# Tuning a minibinder against an ABM domain-containing protein

The target, an ABM domain-containing protein from Alphaproteobacteria: MTTGSKAEVHVVAVLKARPGKGAALLEALEAIIPAVRREDGCIRYELTVDRADADRAVMLEVWRDEAALGRHETAAPFVSLAACFDELLAEPVALLKLQHRM

The starting minibinder, 84 residues long: GLKDLPPEEKERIRREAEGRIAELRAIKRKRLDELQEAIAALAAKGPTEETERARRADVRAFLEFHRVVRALIRPLERIIAALN

Folding the sequences together gives this model.
């Protein structure tokens, strides 16, 4: 039995909205959260906002394994969100895939 | 630089860049609509190895297309910003 925490992929995704698009970005992110949380292998999918910058949203995610994250990246909820990035984001998503330690 | 151009020329360049951006976004929206229809059609056939492979391929192709669209739009936006 392999421990789930070592196979788990933790993700931090930073999404910086274009000027004037902060509310629209948050609405788009919020709209997909229920569907993403129902995806097989989604352990955590949380939207946070930088306390110092309302235009900087941060997704805090945990996926059971790399395969679950891969299915998410090609699932309809994420694709619908990603199709909006050119209109909503000032810069490309800054993404970290992280190994849990403690 | 571009900000030093006569106002009529700046407006022409801005209009052309904005028009091209609008065209690219319209093409993206059409491709997204087509993808969603294809996903729905595959879902109606039920989850099999074949339909899942087809769905992932269709989504990957769209995501790669969207990356190209973003790369084409970004320099146009820089042009518009430089006119100010």
């Amino acid at each position: 039995m392999t421990t789930g925490s070592k196979a788990e992929v933790h993700v931090v995704a930073v999404l910086k909205a274009r000027p004037g698009k902060g509310a629209a970005l948050l609405e788009a992110l919020e709209a997909i959260i229920p569907a993403v949380r129902r995806e097989d292998g989604c352990i955590r999918y949380e939207l946070t906002v930088d306390r110092a910058d309302a235009d900087r949203a941060v997704m805090l995610e945990v996926w059971r394994d790399e395969a679950a994250l891969g299915r998410h990246e090609t699932a309809a909820p994420f694709v619908s969100l990603a199709a909006c990035f050119d209109e909503l984001l000032a810069e490309p998503v800054a993404l970290l895939k992280l190994q849990h330690r403690m | 630089g571009l900000k030093d151009l006569p106002p009529e020329e700046k407006e022409r360049i801005r209009r052309e860049a904005e028009g091209r951006i609008a065209e690219l976004r319209a093409i993206k929206r059409k491709r997204l609509d087509e993808l969603q229809e294809a996903i729905a059609a595959l879902a109606a056939k039920g989850p099999t190895e074949e339909t899942e492979r087809a769905r992932r391929a269709d989504v990957r192709a769209f995501l790669e297309f969207h990356r190209v669209v973003r790369a084409l739009i970004r320099p146009l936006e820089r042009i518009i910003a430089a006119l100010n």

The site is a largely helical stretch of the target from Glu73 to Glu87, with the loop that follows and nearby Arg18. It offers nonpolar surface at Val79, Ala82, Ala83 and Phe85, beside an acidic pair, Asp86 and Glu87. The binder's first helix meets that pair with Arg25, Lys28 and Arg29, while its second lays Val59, Phe62, His66 and Arg70 along the site.

All structures and binding outcomes here are computed, and none has been tested experimentally. Each trial modifies the incumbent, the best design so far, and is compared with it.

## Trial 1: Lys28Val and Leu63Asp

Problem: How do Lys28Val and Leu63Asp together affect binding?

Solution: Negatively, the prediction says. On the binder's first helix, Lys28 forms salt bridges with target Asp86 and Glu87 and a hydrogen bond to the Ala83 backbone. Valine's side chain can do neither. On the second helix, Leu63 only grazes target Glu73 and Ala82. The variant has no reliable bound pose, and either substitution could be responsible.

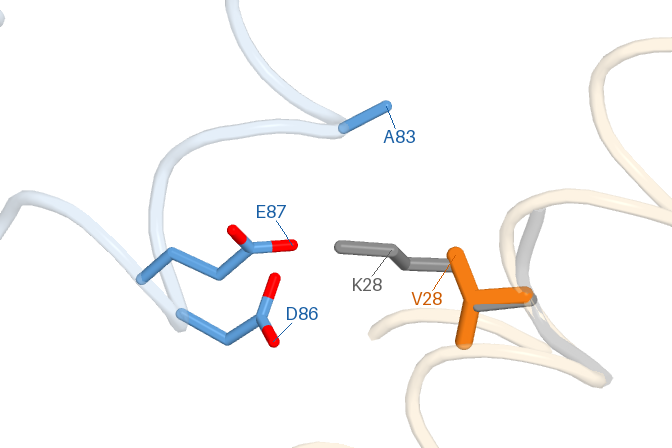
Lys28Val overlaid on the earlier pose, with the old side chain gray, the new one orange, and target Ala83, Asp86 and Glu87 blue. In every panel, a dashed line is a polar contact in that particular model; the text follows the consensus of the predictions, so the two can differ.

## Trial 2: Gln36Ser

Problem: Is Gln36Ser a favourable change for binding?

Solution: No, it is predicted to be unfavourable. Gln36, on the binder's first helix, hydrogen-bonds to target Ser80. Serine may be too short to reach, though the variant's placement is too uncertain to tell.

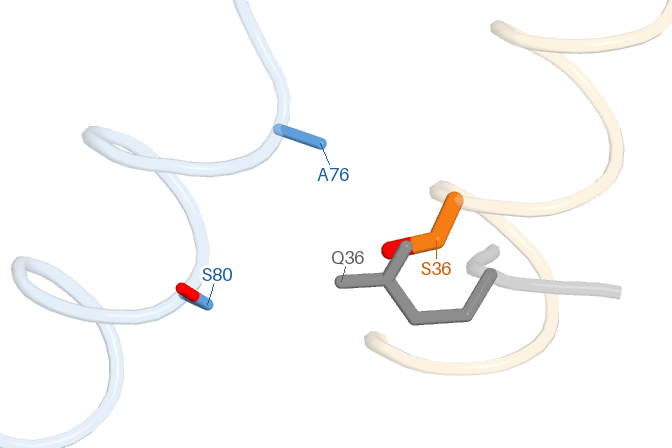
Gln36Ser beside target Ala76 and Ser80.

## Trial 3: Lys28Tyr and His66Ser

Problem: Would Lys28Tyr with His66Ser hurt the binder's grip?

Solution: Yes, weaker binding is expected. Binder His66 rests on target Ala83 and hydrogen-bonds to Asp86 and the backbones of Ala82 and Ala83. The pair removes both this ring and the charge of Lys28, and no convincing complex emerges to separate their effects.

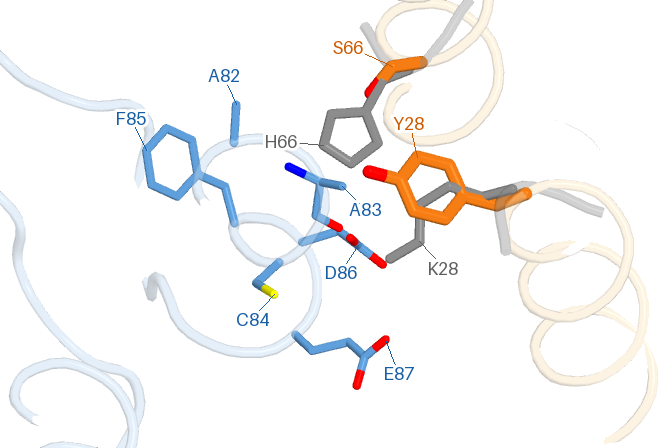
Lys28Tyr and His66Ser overlaid on the earlier pose, with target Ala82 through Glu87.

## Trial 4: Lys28Arg and His66Ile

Problem: Do Lys28Arg and His66Ile make this a weaker binder?

Solution: Not weaker, just about equivalent in the model, so the incumbent stays. Arg28 keeps the salt bridges to target Asp86 and Glu87 and the bond to the Ala83 backbone. Ile66 gives up histidine's hydrogen bonds and simply leans on target Ala82.

Elsewhere, binder Arg25 loses its bond to the target's Asp86 backbone, Arg29 loses its bridge to target Glu87, and binder Glu77 comes near the like-charged Asp86. Keeping a positive charge at position 28 may help the interface tolerate all this.

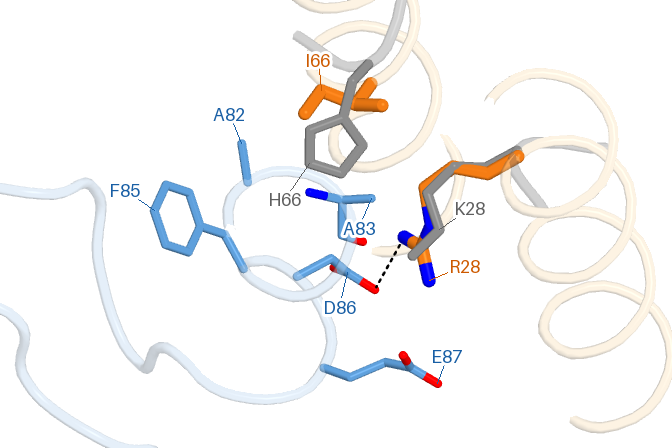
Lys28Arg and His66Ile with target Ala82, Ala83, Phe85, Asp86 and Glu87.

## Trial 5: Leu35Phe and Phe62Arg

Problem: Do Leu35Phe and Phe62Arg compromise recognition of the target?

Solution: Yes, predicted recognition suffers. Binder Phe62 covers target Val79 and Ala83, while Leu35, on the first helix, just brushes Val79. A charge may suit this nonpolar patch poorly, or the new ring may crowd it. Without a dependable pose, both remain possible.

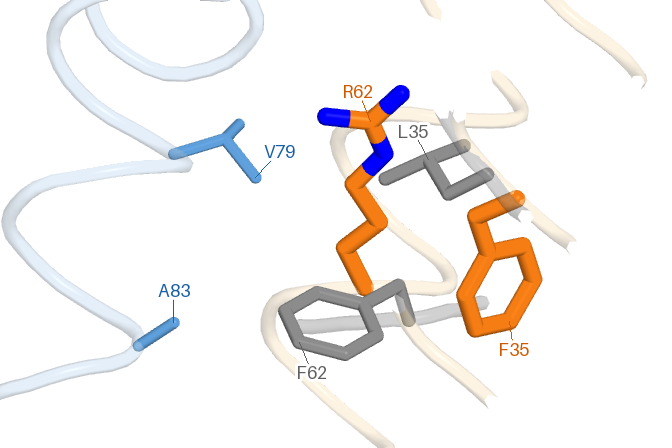
Phe62Arg and Leu35Phe overlaid on the earlier pose, with target Val79 and Ala83.

## Trial 6: Lys28Tyr

Problem: Does Lys28Tyr alone leave binding unchanged?

Solution: No, computed binding goes down, and the binder's placement becomes uncertain. Tyrosine cannot replace the salt bridges to target Asp86 and Glu87. Every variant with a neutral residue at position 28 fares worse, which suggests that the charge matters.

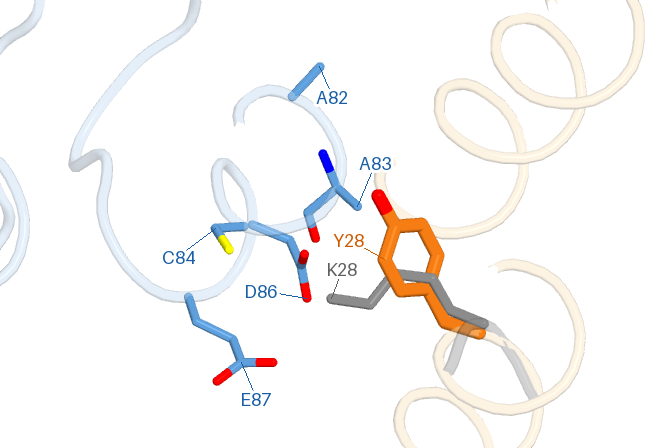
Lys28Tyr overlaid on the earlier pose, near target Ala83, Asp86 and Glu87.

## Trial 7: Phe62Tyr

Problem: How would you describe the impact of Phe62Tyr on binding?

Solution: Most likely negative, going by the model, which finds no clear way to seat the variant. Tyrosine adds only a hydroxyl to the ring lying on target Val79 and Ala83. That polar group may be costly to bury against nonpolar side chains.

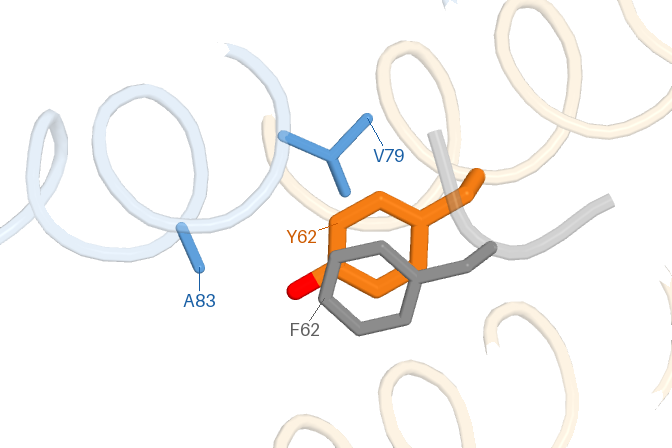
Phe62Tyr with target Val79 and Ala83.

## Trial 8: Arg70Phe

Problem: Could you say whether Arg70Phe favours binding?

Solution: Yes, it is predicted to be highly favourable, and the variant becomes the incumbent. Binder Arg70 lies against target Phe85 and Asp86 without forming a salt bridge. Phenylalanine keeps those neighbours and reaches Leu89 and Glu91 in the target's loop, so a hydrophobic ring probably fits this spot better.

Binder His66 also gains packing against target Phe85 and Asp86, as does Ile73 against Asp86. The improvement comes despite binder Arg29, Gln36 and Phe62 losing contact with target Glu87, Ser80 and Val79, respectively.

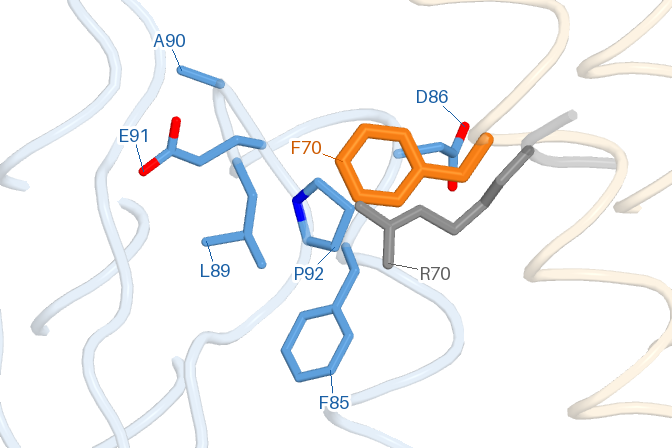
Arg70Phe with target Phe85, Asp86 and Leu89 through Pro92.

## Trial 9: Arg25Tyr

Problem: Would Arg25Tyr loosen the binder's grip?

Solution: Yes, it is expected to weaken binding greatly. Although close to the positive target Arg18, binder Arg25 holds target Asp86 by a salt bridge and a backbone hydrogen bond, and rests against Glu87. A neutral ring probably cannot reproduce this arrangement, and the variant has no trustworthy pose.

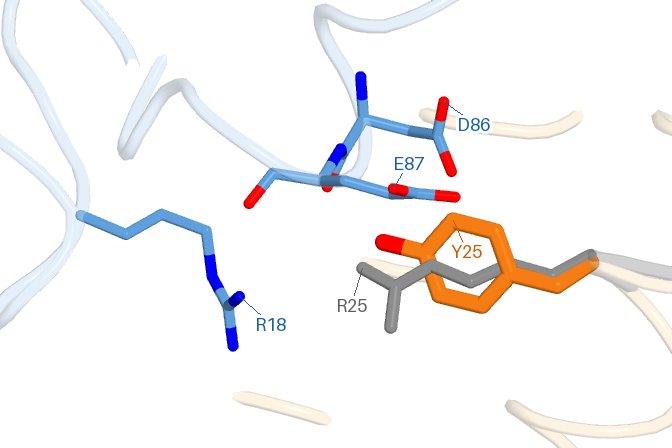
Arg25Tyr overlaid on the earlier pose, with target Arg18, Asp86 and Glu87.

## Trial 10: Phe70Thr

Problem: Does Phe70Thr make this a weaker binder?

Solution: Yes, a far weaker one by prediction, with no well-defined complex. Small, branched threonine probably cannot span the target surface from Phe85 to Glu91 as the ring does.

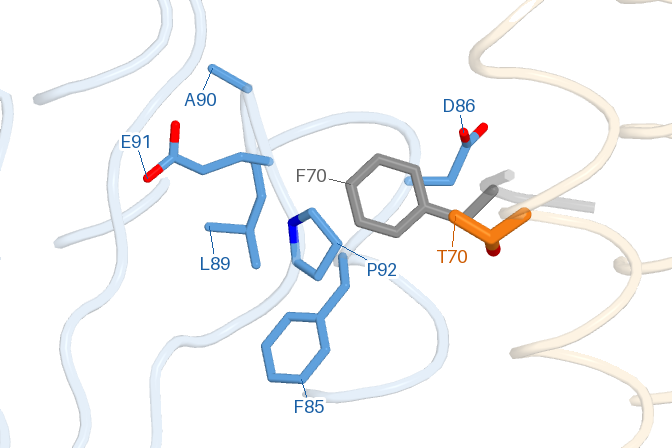
Phe70Thr with target Phe85, Asp86 and Leu89 through Pro92.

## Trial 11: Leu35Phe and Leu63Ile

Problem: Do Leu35Phe and Leu63Ile compromise recognition?

Solution: Yes, modelled recognition is badly compromised, and no reliable pose remains. Binder Leu35 only skims target Val79, and Leu63 has slight contact with target Glu73, Phe78 and Ala82, so the contacts do not explain so large a loss. Both variants containing Leu35Phe fare worse, but neither isolates it.

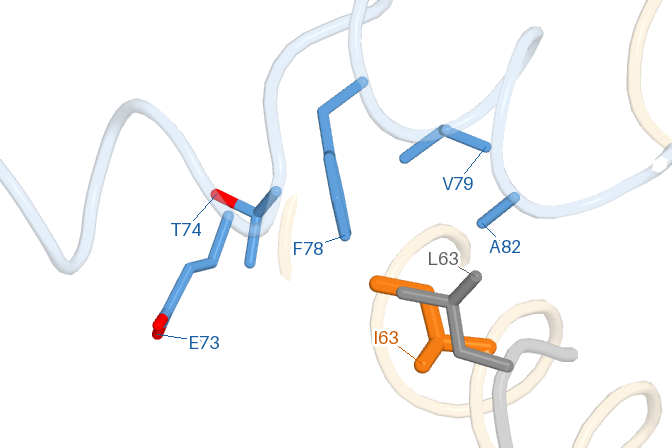
Leu63Ile with target Glu73, Thr74, Phe78, Val79 and Ala82.

## Trial 12: Arg56Glu

Problem: Does Arg56Glu leave binding unchanged?

Solution: No, predicted binding goes up, and Glu56 joins Phe70 in the incumbent. At this position on the binder's second helix, both side chains hardly reach target Thr74. The contacts do not reveal why reversing the charge helps.

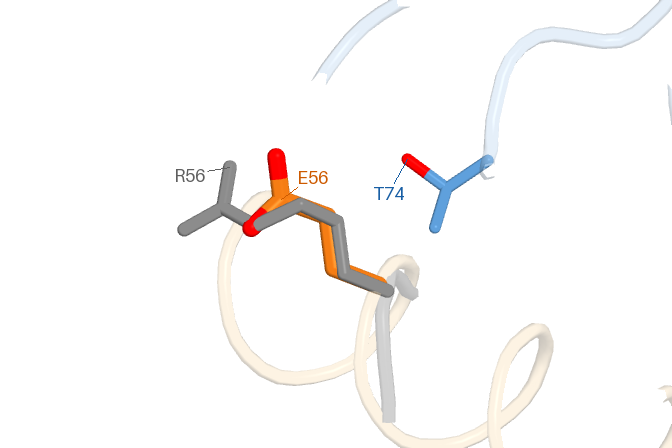
Arg56Glu beside target Thr74.

## Trial 13: Leu32Gly

Problem: What is the impact of Leu32Gly on binding?

Solution: Strongly negative, according to the prediction. Leu32, on the binder's first helix, sits against target Ala83, whereas glycine makes no lasting contact. Lost packing is a plausible cause, and glycine may also destabilize the helix.

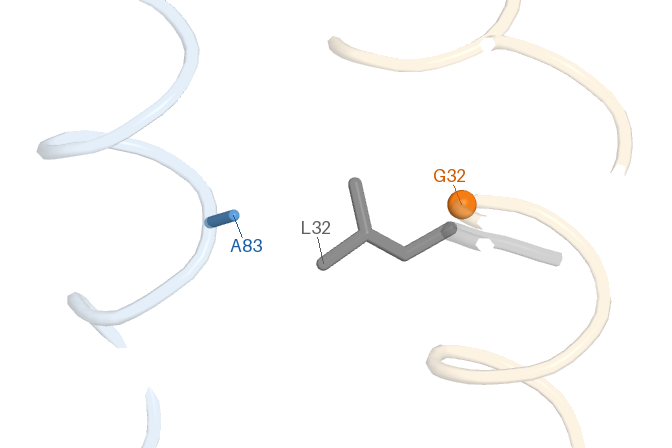
Leu32Gly beside target Ala83.

## Trial 14: Arg25Lys

Problem: Is Arg25Lys a favourable change?

Solution: No, it is computed to be very unfavourable. Lys25 forms a salt bridge with target Glu87 but loses both of arginine's links to Asp86. Binder Lys28 also loses its bridge to target Glu87, and Ile73 its contact with target Asp86. Charge alone seems insufficient here: arginine's longer reach and forked, hydrogen-bonding tip probably matter too.

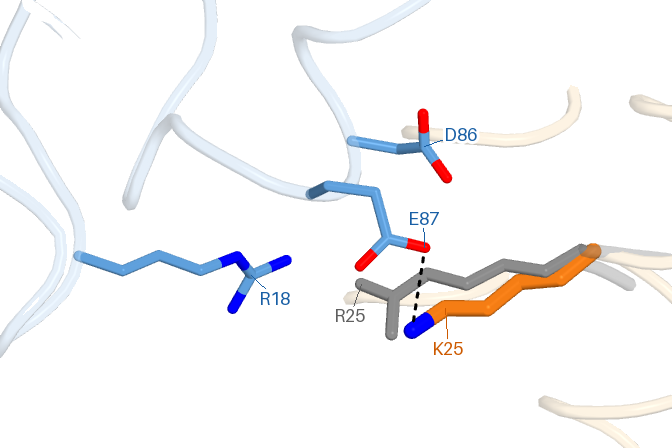
Arg25Lys with target Arg18, Asp86 and Glu87.

## Trial 15: Phe70Lys

Problem: Would Phe70Lys hurt the binder's grip?

Solution: Yes, predicted binding weakens sharply, and the pose becomes uncertain. A flexible, charged chain replaces the ring against target Phe85 and Leu89. Arginine, threonine and lysine all fall well short of phenylalanine, which suggests a need for hydrophobic bulk.

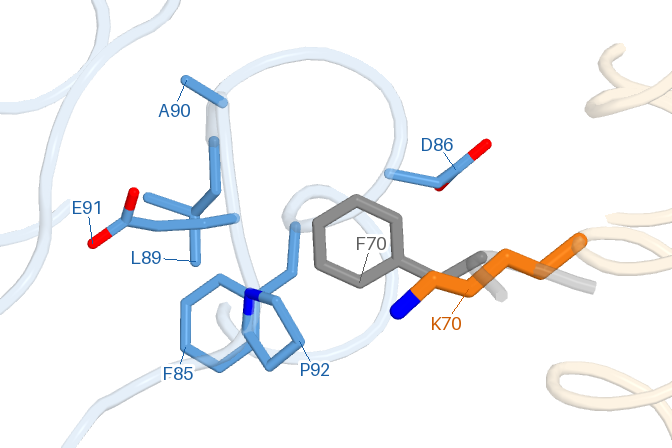
Phe70Lys with target Phe85, Asp86 and Leu89 through Pro92.

## Trial 16: Leu32Phe and Glu77Asp

Problem: Do Leu32Phe and Glu77Asp make this a weaker binder?

Solution: Not weaker; stronger, in fact, by prediction, and both enter the incumbent. Phe32 keeps leucine's contact with target Ala83 and extends to Ser80. Asp77, on the binder's second helix, preserves the salt bridge to target Arg18.

Binder Arg25 and Val59 gain packing against target Asp86 and Val79, respectively. Meanwhile, Lys28 loses its packing against target Asp86, and His66 its bond to the target's Ala82 backbone. The broader ring may drive the gain, but neither substitution is tested alone.

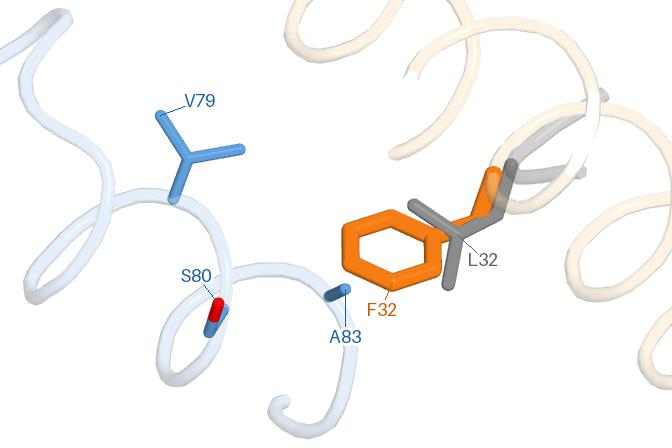
Leu32Phe with target Val79, Ser80 and Ala83.

## The resulting design

The best design overall carries Leu32Phe, Arg56Glu, Arg70Phe and Glu77Asp: GLKDLPPEEKERIRREAEGRIAELRAIKRKRFDELQEAIAALAAKGPTEETERAREADVRAFLEFHRVVFALIRPLDRIIAALN

It is predicted to bind far better than the start, with a confidently modelled interface.

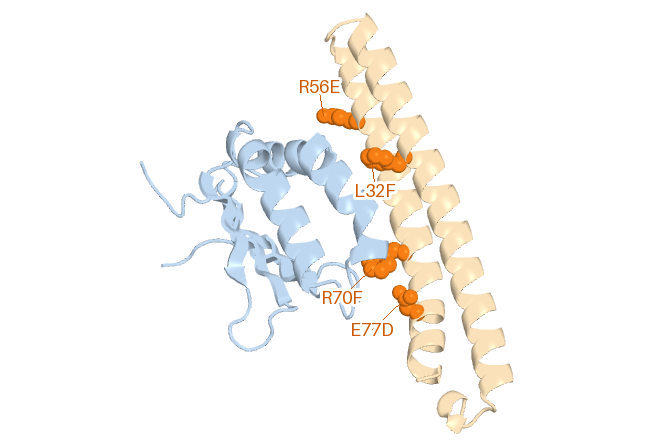
The final complex, with the target pale blue, the binder pale orange and side chains that differ from the start as orange spheres.

## What this target wants

The predictions favour positive side chains facing target Asp86 and Glu87: arginine specifically at binder position 25, and lysine or perhaps arginine at 28. They also favour hydrophobic packing on either side. Binder Phe70, the clearest gain, covers target Phe85 and the loop through Pro92, while Phe62 and a large nonpolar residue at 32 cover target Ala83.

Binder His66 adds central hydrogen bonds, though isoleucine is tolerated alongside Arg28. At the edges, the favoured design has an acid at binder position 77 facing target Arg18, and glutamate at 56 for reasons that remain unclear.

In the binder, the predictions argue against neutral residues at 25 or 28, glycine at 32, serine at 36, and small polar or positive residues at 70. The leucines at 35 and 63 are safest left alone, though they are only changed in paired substitutions. Even conservative swaps deserve caution, since Arg25Lys and Phe62Tyr both lower predicted binding.